The target is a UDP-3-O-[3-hydroxymyristoyl] glucosamine N-acyltransferase non-repeat region domain-containing protein from a Thermoproteota archaeon, possibly a single domain of it: MTFTNDMYPRAVSDSWEICKTLVKKGASIGANATIICNTTLGEYCMIGSGAVVTRDVPAHGLVVGNPARLVGYVCKCGQPLKDEISRDDKSIKMQCSKCNNETVISIKK

The starting binder is a 115-residue nanobody (VHH): QVQLVESGGALVQPGGSLRLSCAASGFTISDNYMRWYRQAPGKEREWVAGMMVLLDSTSYEDSVKGRFTISRDDARNTVYLQMNSLKPEDTAVYYCNVLSSAEYWGQGTQVTVSS

Structure prediction before any mutation:
């Protein structure tokens, strides 16, 4: 995996700005993934191997590709979340088919 | 921008079959979690089936397992719900849904199972 710390890497830049990547609890980063600085990797998110993350990843989010795209959600145990238990206008509650843990996913407008 | 358009809803007899289509525009289904919901008269909208298209991973609500099949046609950017062995309790408006960074809904298509 690769983390970048310079948003505008040029040899002749008249300014240099350091930016940070925040990796929250339980985030998983696949082999050869690149994480662009000034991003937050949400709790228990999963970054697919070879992905190039250019934006924040929501908690439990599964992202893949270049640029990384949100293709689904994962349980704390790493299994894809497919079974919806309930929902309201702010969130979806899902149940893991393997470990039966419940995960609440926030829906953003 | 993002649009989901369902079609294929009809009146069918019990035991019959029907295929619903959800044509997507403004995004590529292959990179998304595509889902079907339904809402019967006087009931809350309920999840029916889902597909994480990139992973070719499907799931179904217990009452439709073995009777309903979700599938895709990437060239037409369309998701299908094949419904077999239809029962009167399958009568509902069926909605297509995508869950990505935001959630989008189609307008729904009416399925009525009645003799």
């Amino acid at each position: 995996m690769t983390f970048t710390n310079d948003m505008y890497p040029r040899a002749v830049s008249d300014s240099w700005e350091i930016c940070k990547t925040l990796v929250k609890k339980g985030a998983s980063i696949g082999a050869n993934a690149t994480i662009i600085c000034n991003t937050t990797l949400g709790e228990y998110c999963m970054i697919g191997s070879g992905a190039v993350v250019t934006r924040d990843v929501p908690a439990h989010g599964l992202v893949v590709g270049n640029p990384a795209r949100l293709v689904g959600y994962v349980c704390k145990c790493g299994q894809p979340l497919k079974d919806e238990i309930s929902r309201d206008d702010k969130s979806i509650k899902m149940q893991c088919s393997k470990c039966n843990n419940e995960t609440v996913i926030s829906i953003k407008k | 921008q993002v649009q989901l358009v369902e079609s294929g809803g009809a009146l069918v007899q019990p035991g019959g079959s029907l295929r619903l289509s959800c044509a997507a525009s403004g995004f590529t289904i292959s990179d998304n979690y595509m889902r079907w919901y339904r809402q019967a008269p006087g009931k809350e909208r309920e999840w029916v089936a889902g597909m994480m298209v990139l992973l070719d991973s499907t799931s179904y609500e217990d009452s439709v397992k073995g009777r309903f099949t979700i599938s895709r046609d990437d060239a037409r950017n369309t998701v299908y719900l094949q419904m077999n062995s239809l029962k009167p309790e399958d009568t509902a408006v069926y909605y297509c849904n995508v869950l990505s960074s935001a959630e989008y809904w189609g307008q729904g298509t009416q399925v009525t199972v009645s003799s």

Residues are numbered sequentially along each chain, without an antibody numbering scheme. All structures and binding effects described here are computed, and none has been measured.

The site includes a target strand from R69 to Y73, a loop from P80 to E84, and neighboring strand residues R87, I92 and M94. At the start, the binder's CDR2 lies against both the strand and the loop, while CDR3 reaches Y73, R87, I92 and I107. The binder's framework also takes part, with Y37, W47 and W105 covering the target's D83, E84 and R87. Each round edits the incumbent, the best design so far, and is judged against it.

## Round 1: positions 33 and 54

The edits are Y to R at position 33 and L to R at position 54. In CDR1, Y33 hydrogen-bonds to the backbone of the target's K82 and rests on M94. In CDR2, L54 lies against the target's V64 and V71.

The variant is predicted to bind worse, and it has no reliable pose from which to read new contacts. Two positive charges may be poorly suited to these largely nonpolar surroundings, but the effects of the edits cannot be separated.

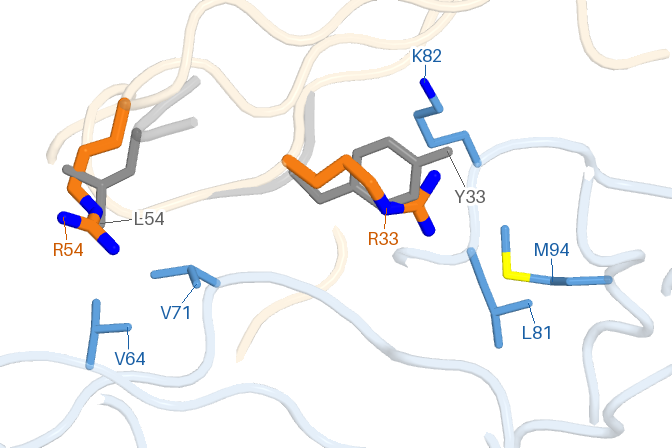
Y to R at positions 33 and 54, laid onto the earlier pose near target V64, V71, L81, K82 and M94, with old side chains gray, new ones orange and target residues blue. Here and below, any dashes link polar atoms that lie close in one sampled model; the text counts only contacts that most of the models share.

## Round 2: positions 30 and 100

This round combines S to K at position 30 with S to Y at position 100. S30, in CDR1, has no lasting contact with the target, and S100, in CDR3, hydrogen-bonds through its backbone to the target's Y73.

The pair underperforms in silico. The model cannot place the binder with confidence, so it is unclear whether the added charge, the added bulk or their combination is responsible.

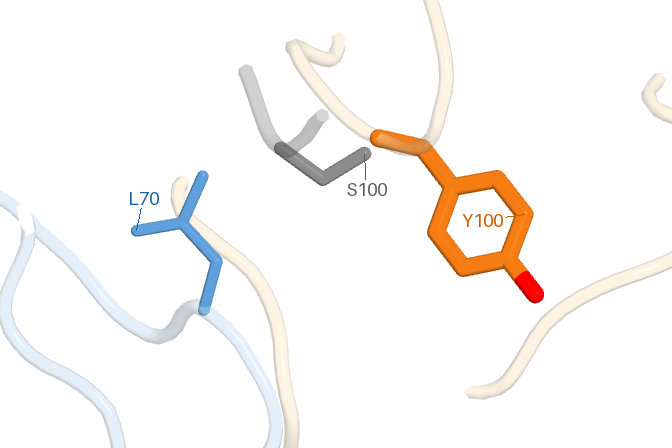
S to Y at position 100, shown with target L70.

## Round 3: positions 52 and 101

The edits are M to Y at position 52 and S to G at position 101. M52, in CDR2, sits against the target's G72, P80 and L81, while S101, in CDR3, only grazes L70 and K108.

Together they are computed to be favorable, and both pass into the new incumbent. Y52 keeps the methionine's contacts, extends to the target's V71 and K82, and hydrogen-bonds to the backbone of Y73 and L81. G101 makes backbone hydrogen bonds with the target's Y73 and K108, and the binder's Y33 gains packing against K82. Tyrosine plausibly bridges strand and loop with its broad ring and polar tip, while glycine may let CDR3 approach more closely. Either edit, or both, could account for the gain.

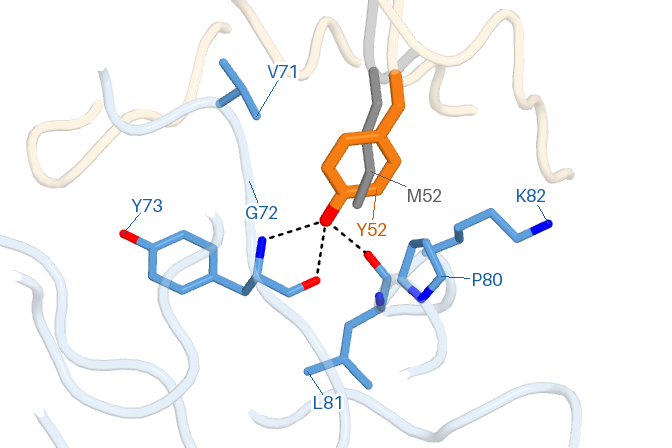
M to Y at position 52, shown with target V71, G72, Y73, P80, L81 and K82.

## Round 4: positions 59 and 99

Next come S to G at position 59 and L to G at position 99. S59, in CDR2, touches the target's K82 and hydrogen-bonds to its backbone. L99, in CDR3, nestles against the target's Y73, I92 and I107.

This design is predicted to bind far worse, and no dependable pose emerges. Removing both side chains probably costs a polar anchor and a hydrophobic one at once, though their shares of the loss are unknown.

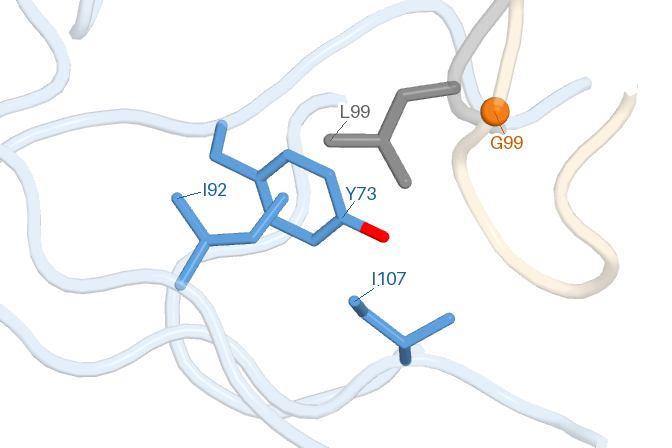
L to G at position 99, laid onto the earlier pose beside target Y73, I92 and I107.

## Round 5: position 99

The single edit is L to F at position 99, where the leucine contacts the target's Y73, I92 and I107.

It is computed to be strongly unfavorable, leaving the binder's placement uncertain. Since phenylalanine is also hydrophobic, the likely problem is fit: a larger, flat ring may not settle where the branched leucine does.

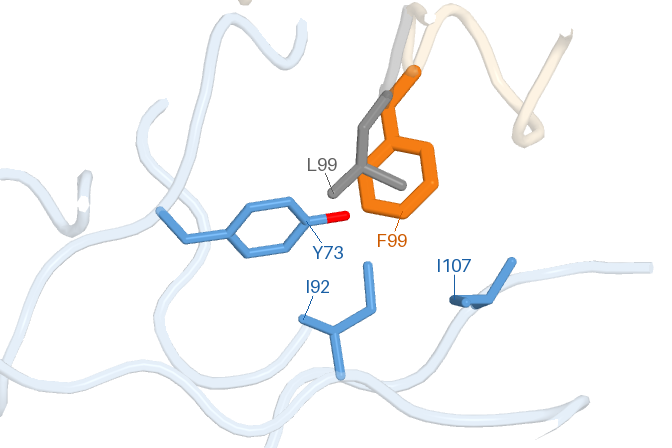
L to F at position 99, laid onto the earlier pose beside target Y73, I92 and I107.

## Round 6: position 100

The edit is S to Y at position 100, this time alone. In the incumbent, S100 hydrogen-bonds to the backbone of the target's L70.

The variant outperforms in silico and becomes the incumbent. Y100 lies against the target's R69, and the binder's L99 gains contacts with L70, V71 and G72. Lost are the salt bridge from binder D31 to R69, the packing of Y33 on K82 and the backbone bond from G101 to K108. An aromatic ring is a good partner for arginine, and closer packing along the strand seems to outweigh those losses. Round 2 included the same edit, but with K30 and without Y52 and G101, so either difference could explain the contrast.

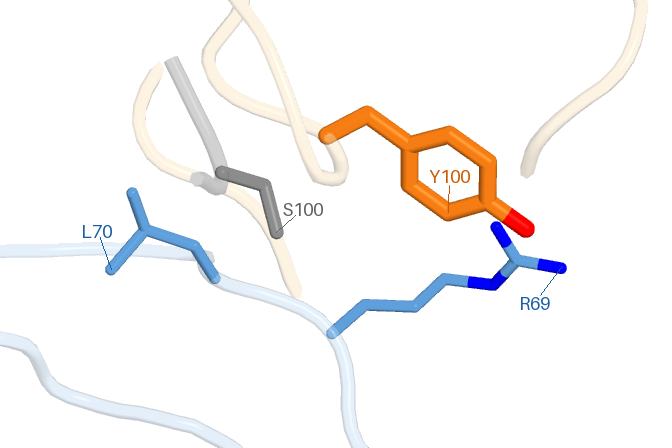
S to Y at position 100 beside target R69 and L70, with the old binder laid onto the new pose.

## Round 7: position 31

The edit is D to Y at position 31 in CDR1. The aspartate now only brushes the target's V71.

Predicted binding is essentially unchanged, and the incumbent stays. Y31 makes the same marginal contact, which suggests that this position now contributes little to the interface.

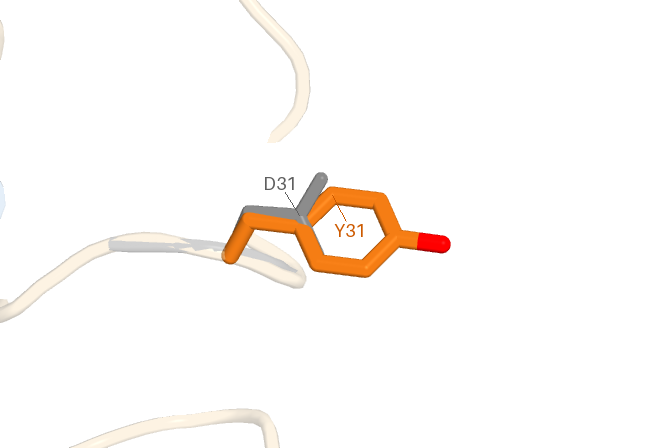
D to Y at position 31, with no target residue near enough to draw.

## Round 8: position 101

Here the edit is G to D at position 101. The glycine forms a backbone-to-backbone hydrogen bond with the target's L70.

The result is predicted to bind much worse. D101 loses that bond and only skims the target's R55. The binder's L99 loses contact with V71, although D31 recovers its salt bridge to R69. A charged side chain here probably keeps CDR3 from lying closely along the strand, and the restored salt bridge does not appear to compensate.

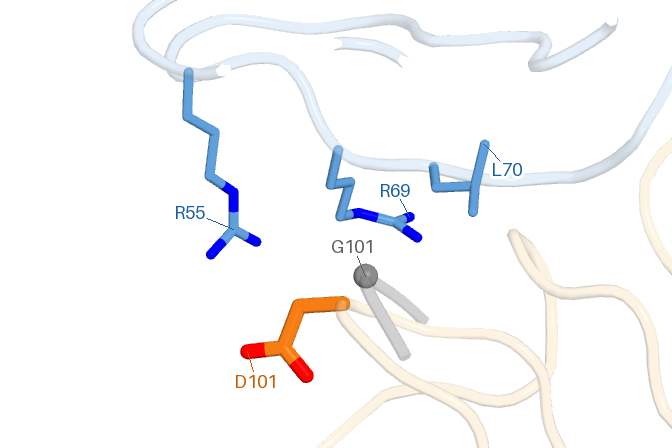
G to D at position 101, shown with target R55, R69 and L70.

## Round 9: position 54

The edit is L to G at position 54. Although this leucine touches the target in the starting design, it has no consistent contact in the incumbent.

The change is computed to be favorable and is carried forward. G54 makes no consistent contact either, and the binder's Y33 loses its hydrogen bond to the target's K82 backbone. The contacts do not explain the gain, though glycine might ease the CDR2 turn.

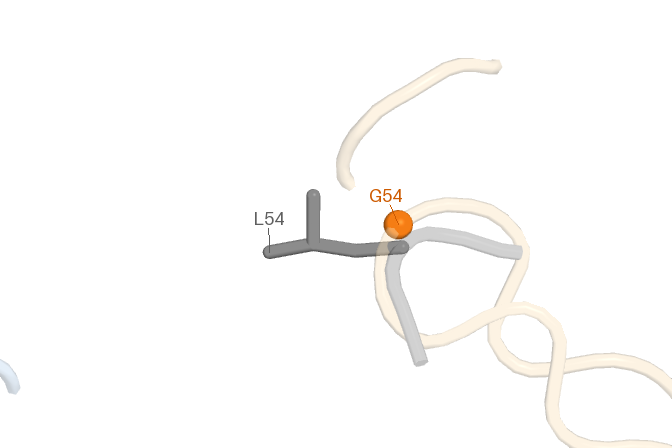
L to G at position 54, with no target residue near enough to draw.

## Round 10: position 55

The edit is L to D at position 55, a CDR2 residue in light contact with the target's P80.

The variant underperforms in silico. D55 has no stable contact, although the binder's Y33 regains its packing and backbone hydrogen bond with the target's K82. A short, charged side chain may be a poor replacement for nonpolar cover beside the proline.

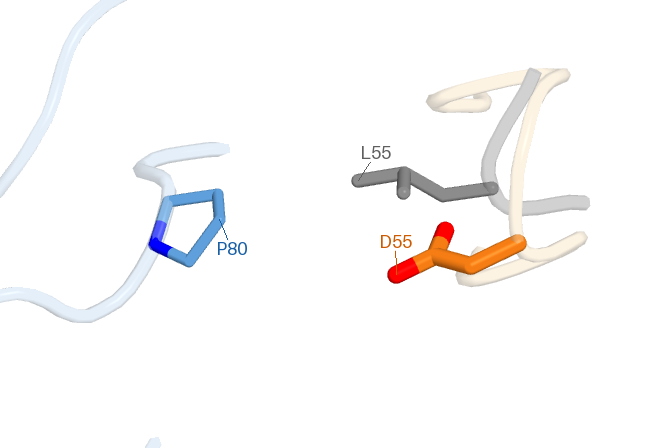
L to D at position 55, shown with target P80.

## Round 11: position 55

The edit is L to M at position 55, again replacing the leucine that grazes the target's P80.

The two designs perform about equally in silico, so leucine remains. M55 packs more fully against P80 without a clear benefit. Either hydrophobic side chain seems adequate here.

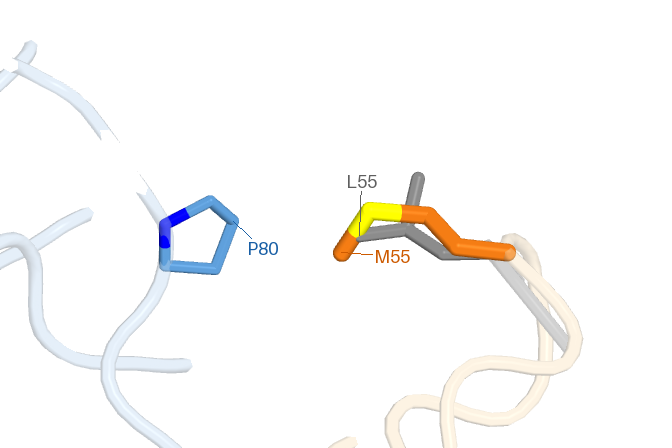
L to M at position 55, shown with target P80.

## Round 12: position 34

The edit is M to F at position 34 in CDR1, where the methionine makes no regular contact with the target.

It is computed to be neutral and is not kept. F34 also stays off the target, while the binder's Y33 gains packing with M94 and L55 with P80. This position usually faces the nanobody core, so the ring may nudge nearby loops to no net effect.

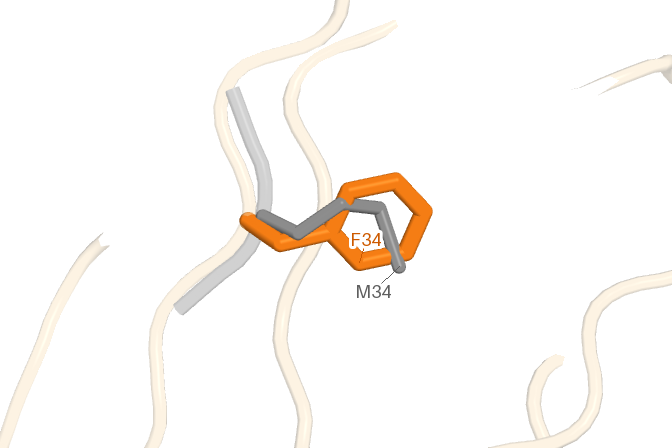
M to F at position 34, with no target residue near enough to draw.

## Round 13: position 55

This round tries L to G at position 55, removing the side chain that lightly touches the target's P80.

The design is predicted to bind worse. G55 has no lasting contact, and the binder's Y52 loses both its packing and its backbone hydrogen bond with the target's L81. Despite its slight direct contact, L55 may help hold Y52 in place.

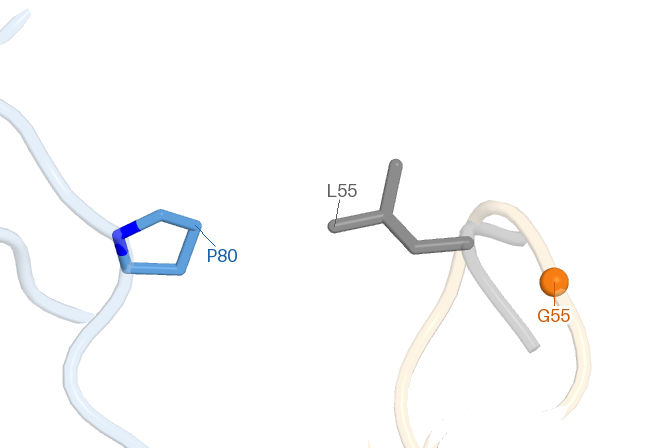
L to G at position 55, shown with target P80.

## Round 14: positions 55 and 102

The edits are L to D at position 55 and A to G at position 102. L55 skims the target's P80, and A102, in CDR3, has no sustained contact.

The combination is computed to be unfavorable. D55 now forms a salt bridge with the target's K82 and G102 stays out of contact, while the binder's Y52 loses packing with L81. Aspartate alone also underperforms in round 10, so it is the likelier cause, and its new charge pair does not rescue the design.

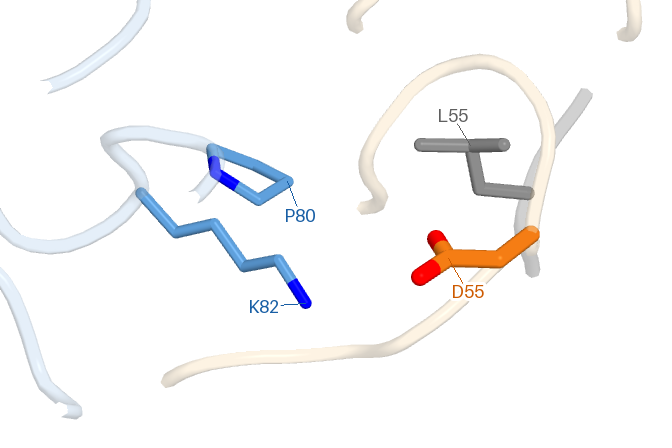
L to D at position 55, shown with target P80 and K82.

## Round 15: positions 52 and 99

The edits are Y to V at position 52 and L to P at position 99. Y52 contacts the target's G72, P80, L81 and K82 and hydrogen-bonds to the backbone of Y73 and L81. L99 lies along the target strand from L70 to Y73.

This variant underperforms by a wide margin in silico and yields no trustworthy pose. Valine lacks tyrosine's reach and hydroxyl, and proline constrains the CDR3 backbone, so either could disrupt the interface.

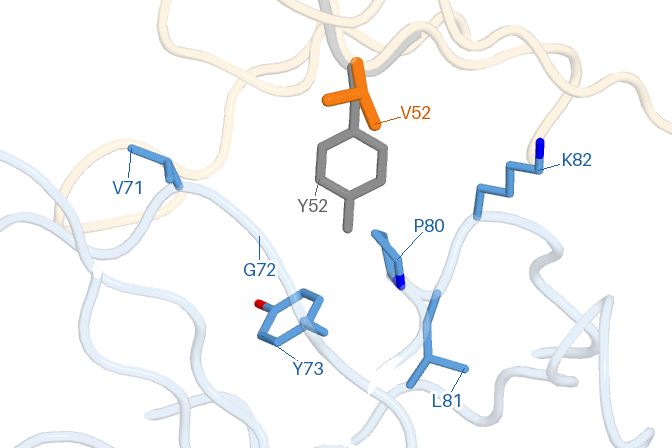
Y to V at position 52, laid onto the earlier pose beside target V71, G72, Y73, P80, L81 and K82.

## Round 16: position 57

The edit is S to Q at position 57 in CDR2. The serine hydrogen-bonds to the target's K82.

Computed binding holds about level, and serine stays. Q57 rests against K82 in place of the hydrogen bond, apparently an even trade.

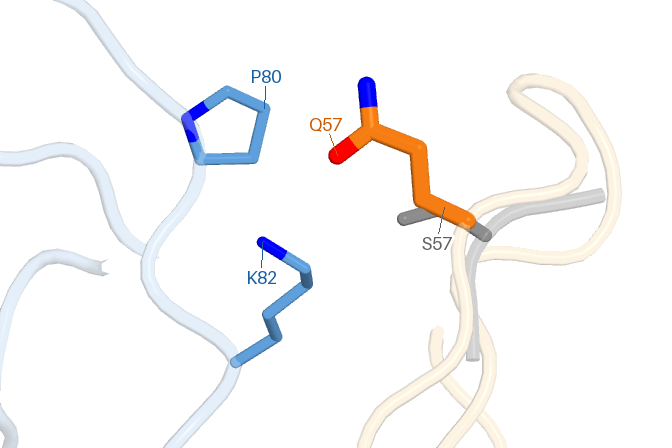
S to Q at position 57, shown with target P80 and K82.

## Round 17: positions 32 and 103

The edits are N to Y at position 32 and E to Q at position 103. N32, in CDR1, makes only glancing contact with the target's V71, whereas E103, in CDR3, forms a salt bridge with R87.

The pair is predicted to bind far worse, with no pose firm enough to interpret. Glutamine lacks the charge needed for the salt bridge, which is a plausible cause, but crowding by the new tyrosine cannot be excluded.

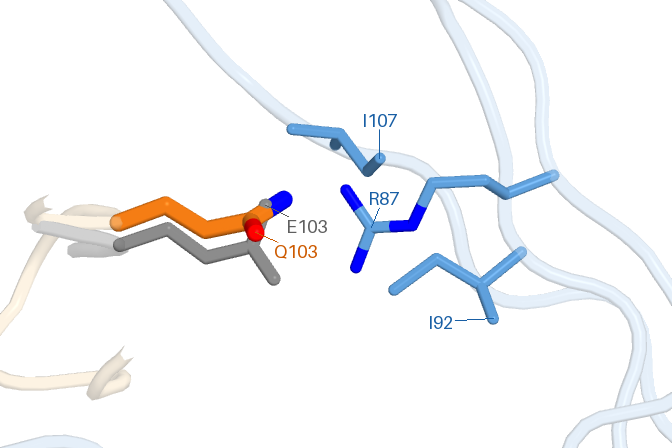
E to Q at position 103, laid onto the earlier pose beside target R87, I92 and I107.

## The resulting design and the target's preferences

The best design is the incumbent from round 9: QVQLVESGGALVQPGGSLRLSCAASGFTISDNYMRWYRQAPGKEREWVAGMYVGLDSTSYEDSVKGRFTISRDDARNTVYLQMNSLKPEDTAVYYCNVLYGAEYWGQGTQVTVSS

It carries M to Y at position 52, L to G at position 54, S to Y at position 100 and S to G at position 101. It is predicted to bind far better than the starting nanobody, although its modelled interface is only moderately confident.

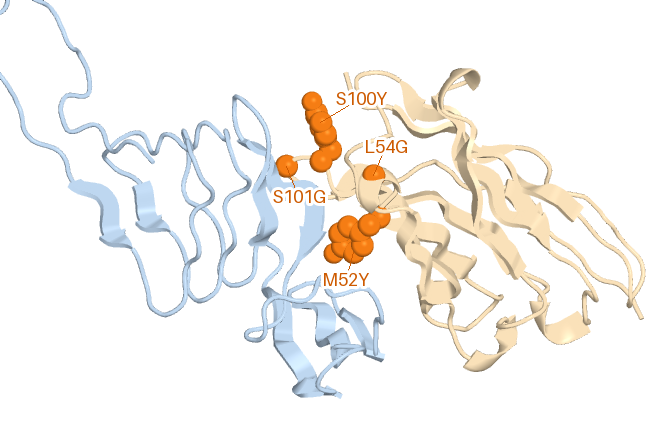
The whole final complex, with the target pale blue, the binder pale orange and side chains that differ from the start as orange spheres.

Along the target strand from R69 to Y73, the predictions favor a close-fitting CDR3: leucine at binder position 99, tyrosine at 100 against R69, and glycine at 101 pairing with the L70 backbone. Between that strand and the target loop, they favor tyrosine at binder position 52, though it is never tested alone. Nearby, they favor glycine at 54 and a hydrophobic residue, leucine or methionine, at 55.

The rest of the modelled interface is more polar. Binder S57 and S59 hydrogen-bond to the target's K82, and E103 pairs with R87. Framework residues Y37, W47 and W105 cover the target's D83, E84 and R87 and remain untested, as does binder R35, which sits close to the like charge of R87. Binder positions 31, 34 and 57 each accept the one substitution tried, with no predicted gain.

The predictions argue most directly against phenylalanine at binder position 99, aspartate at 101, and aspartate or glycine at 55. Paired edits also give reason for caution about shrinking positions 52, 59 or 99, putting arginine at 33 or 54, enlarging 32, or removing the charge at 103. Overall, they favor snug packing and backbone hydrogen bonds along the target's strand and loop, and neither design that gains a salt bridge comes out ahead.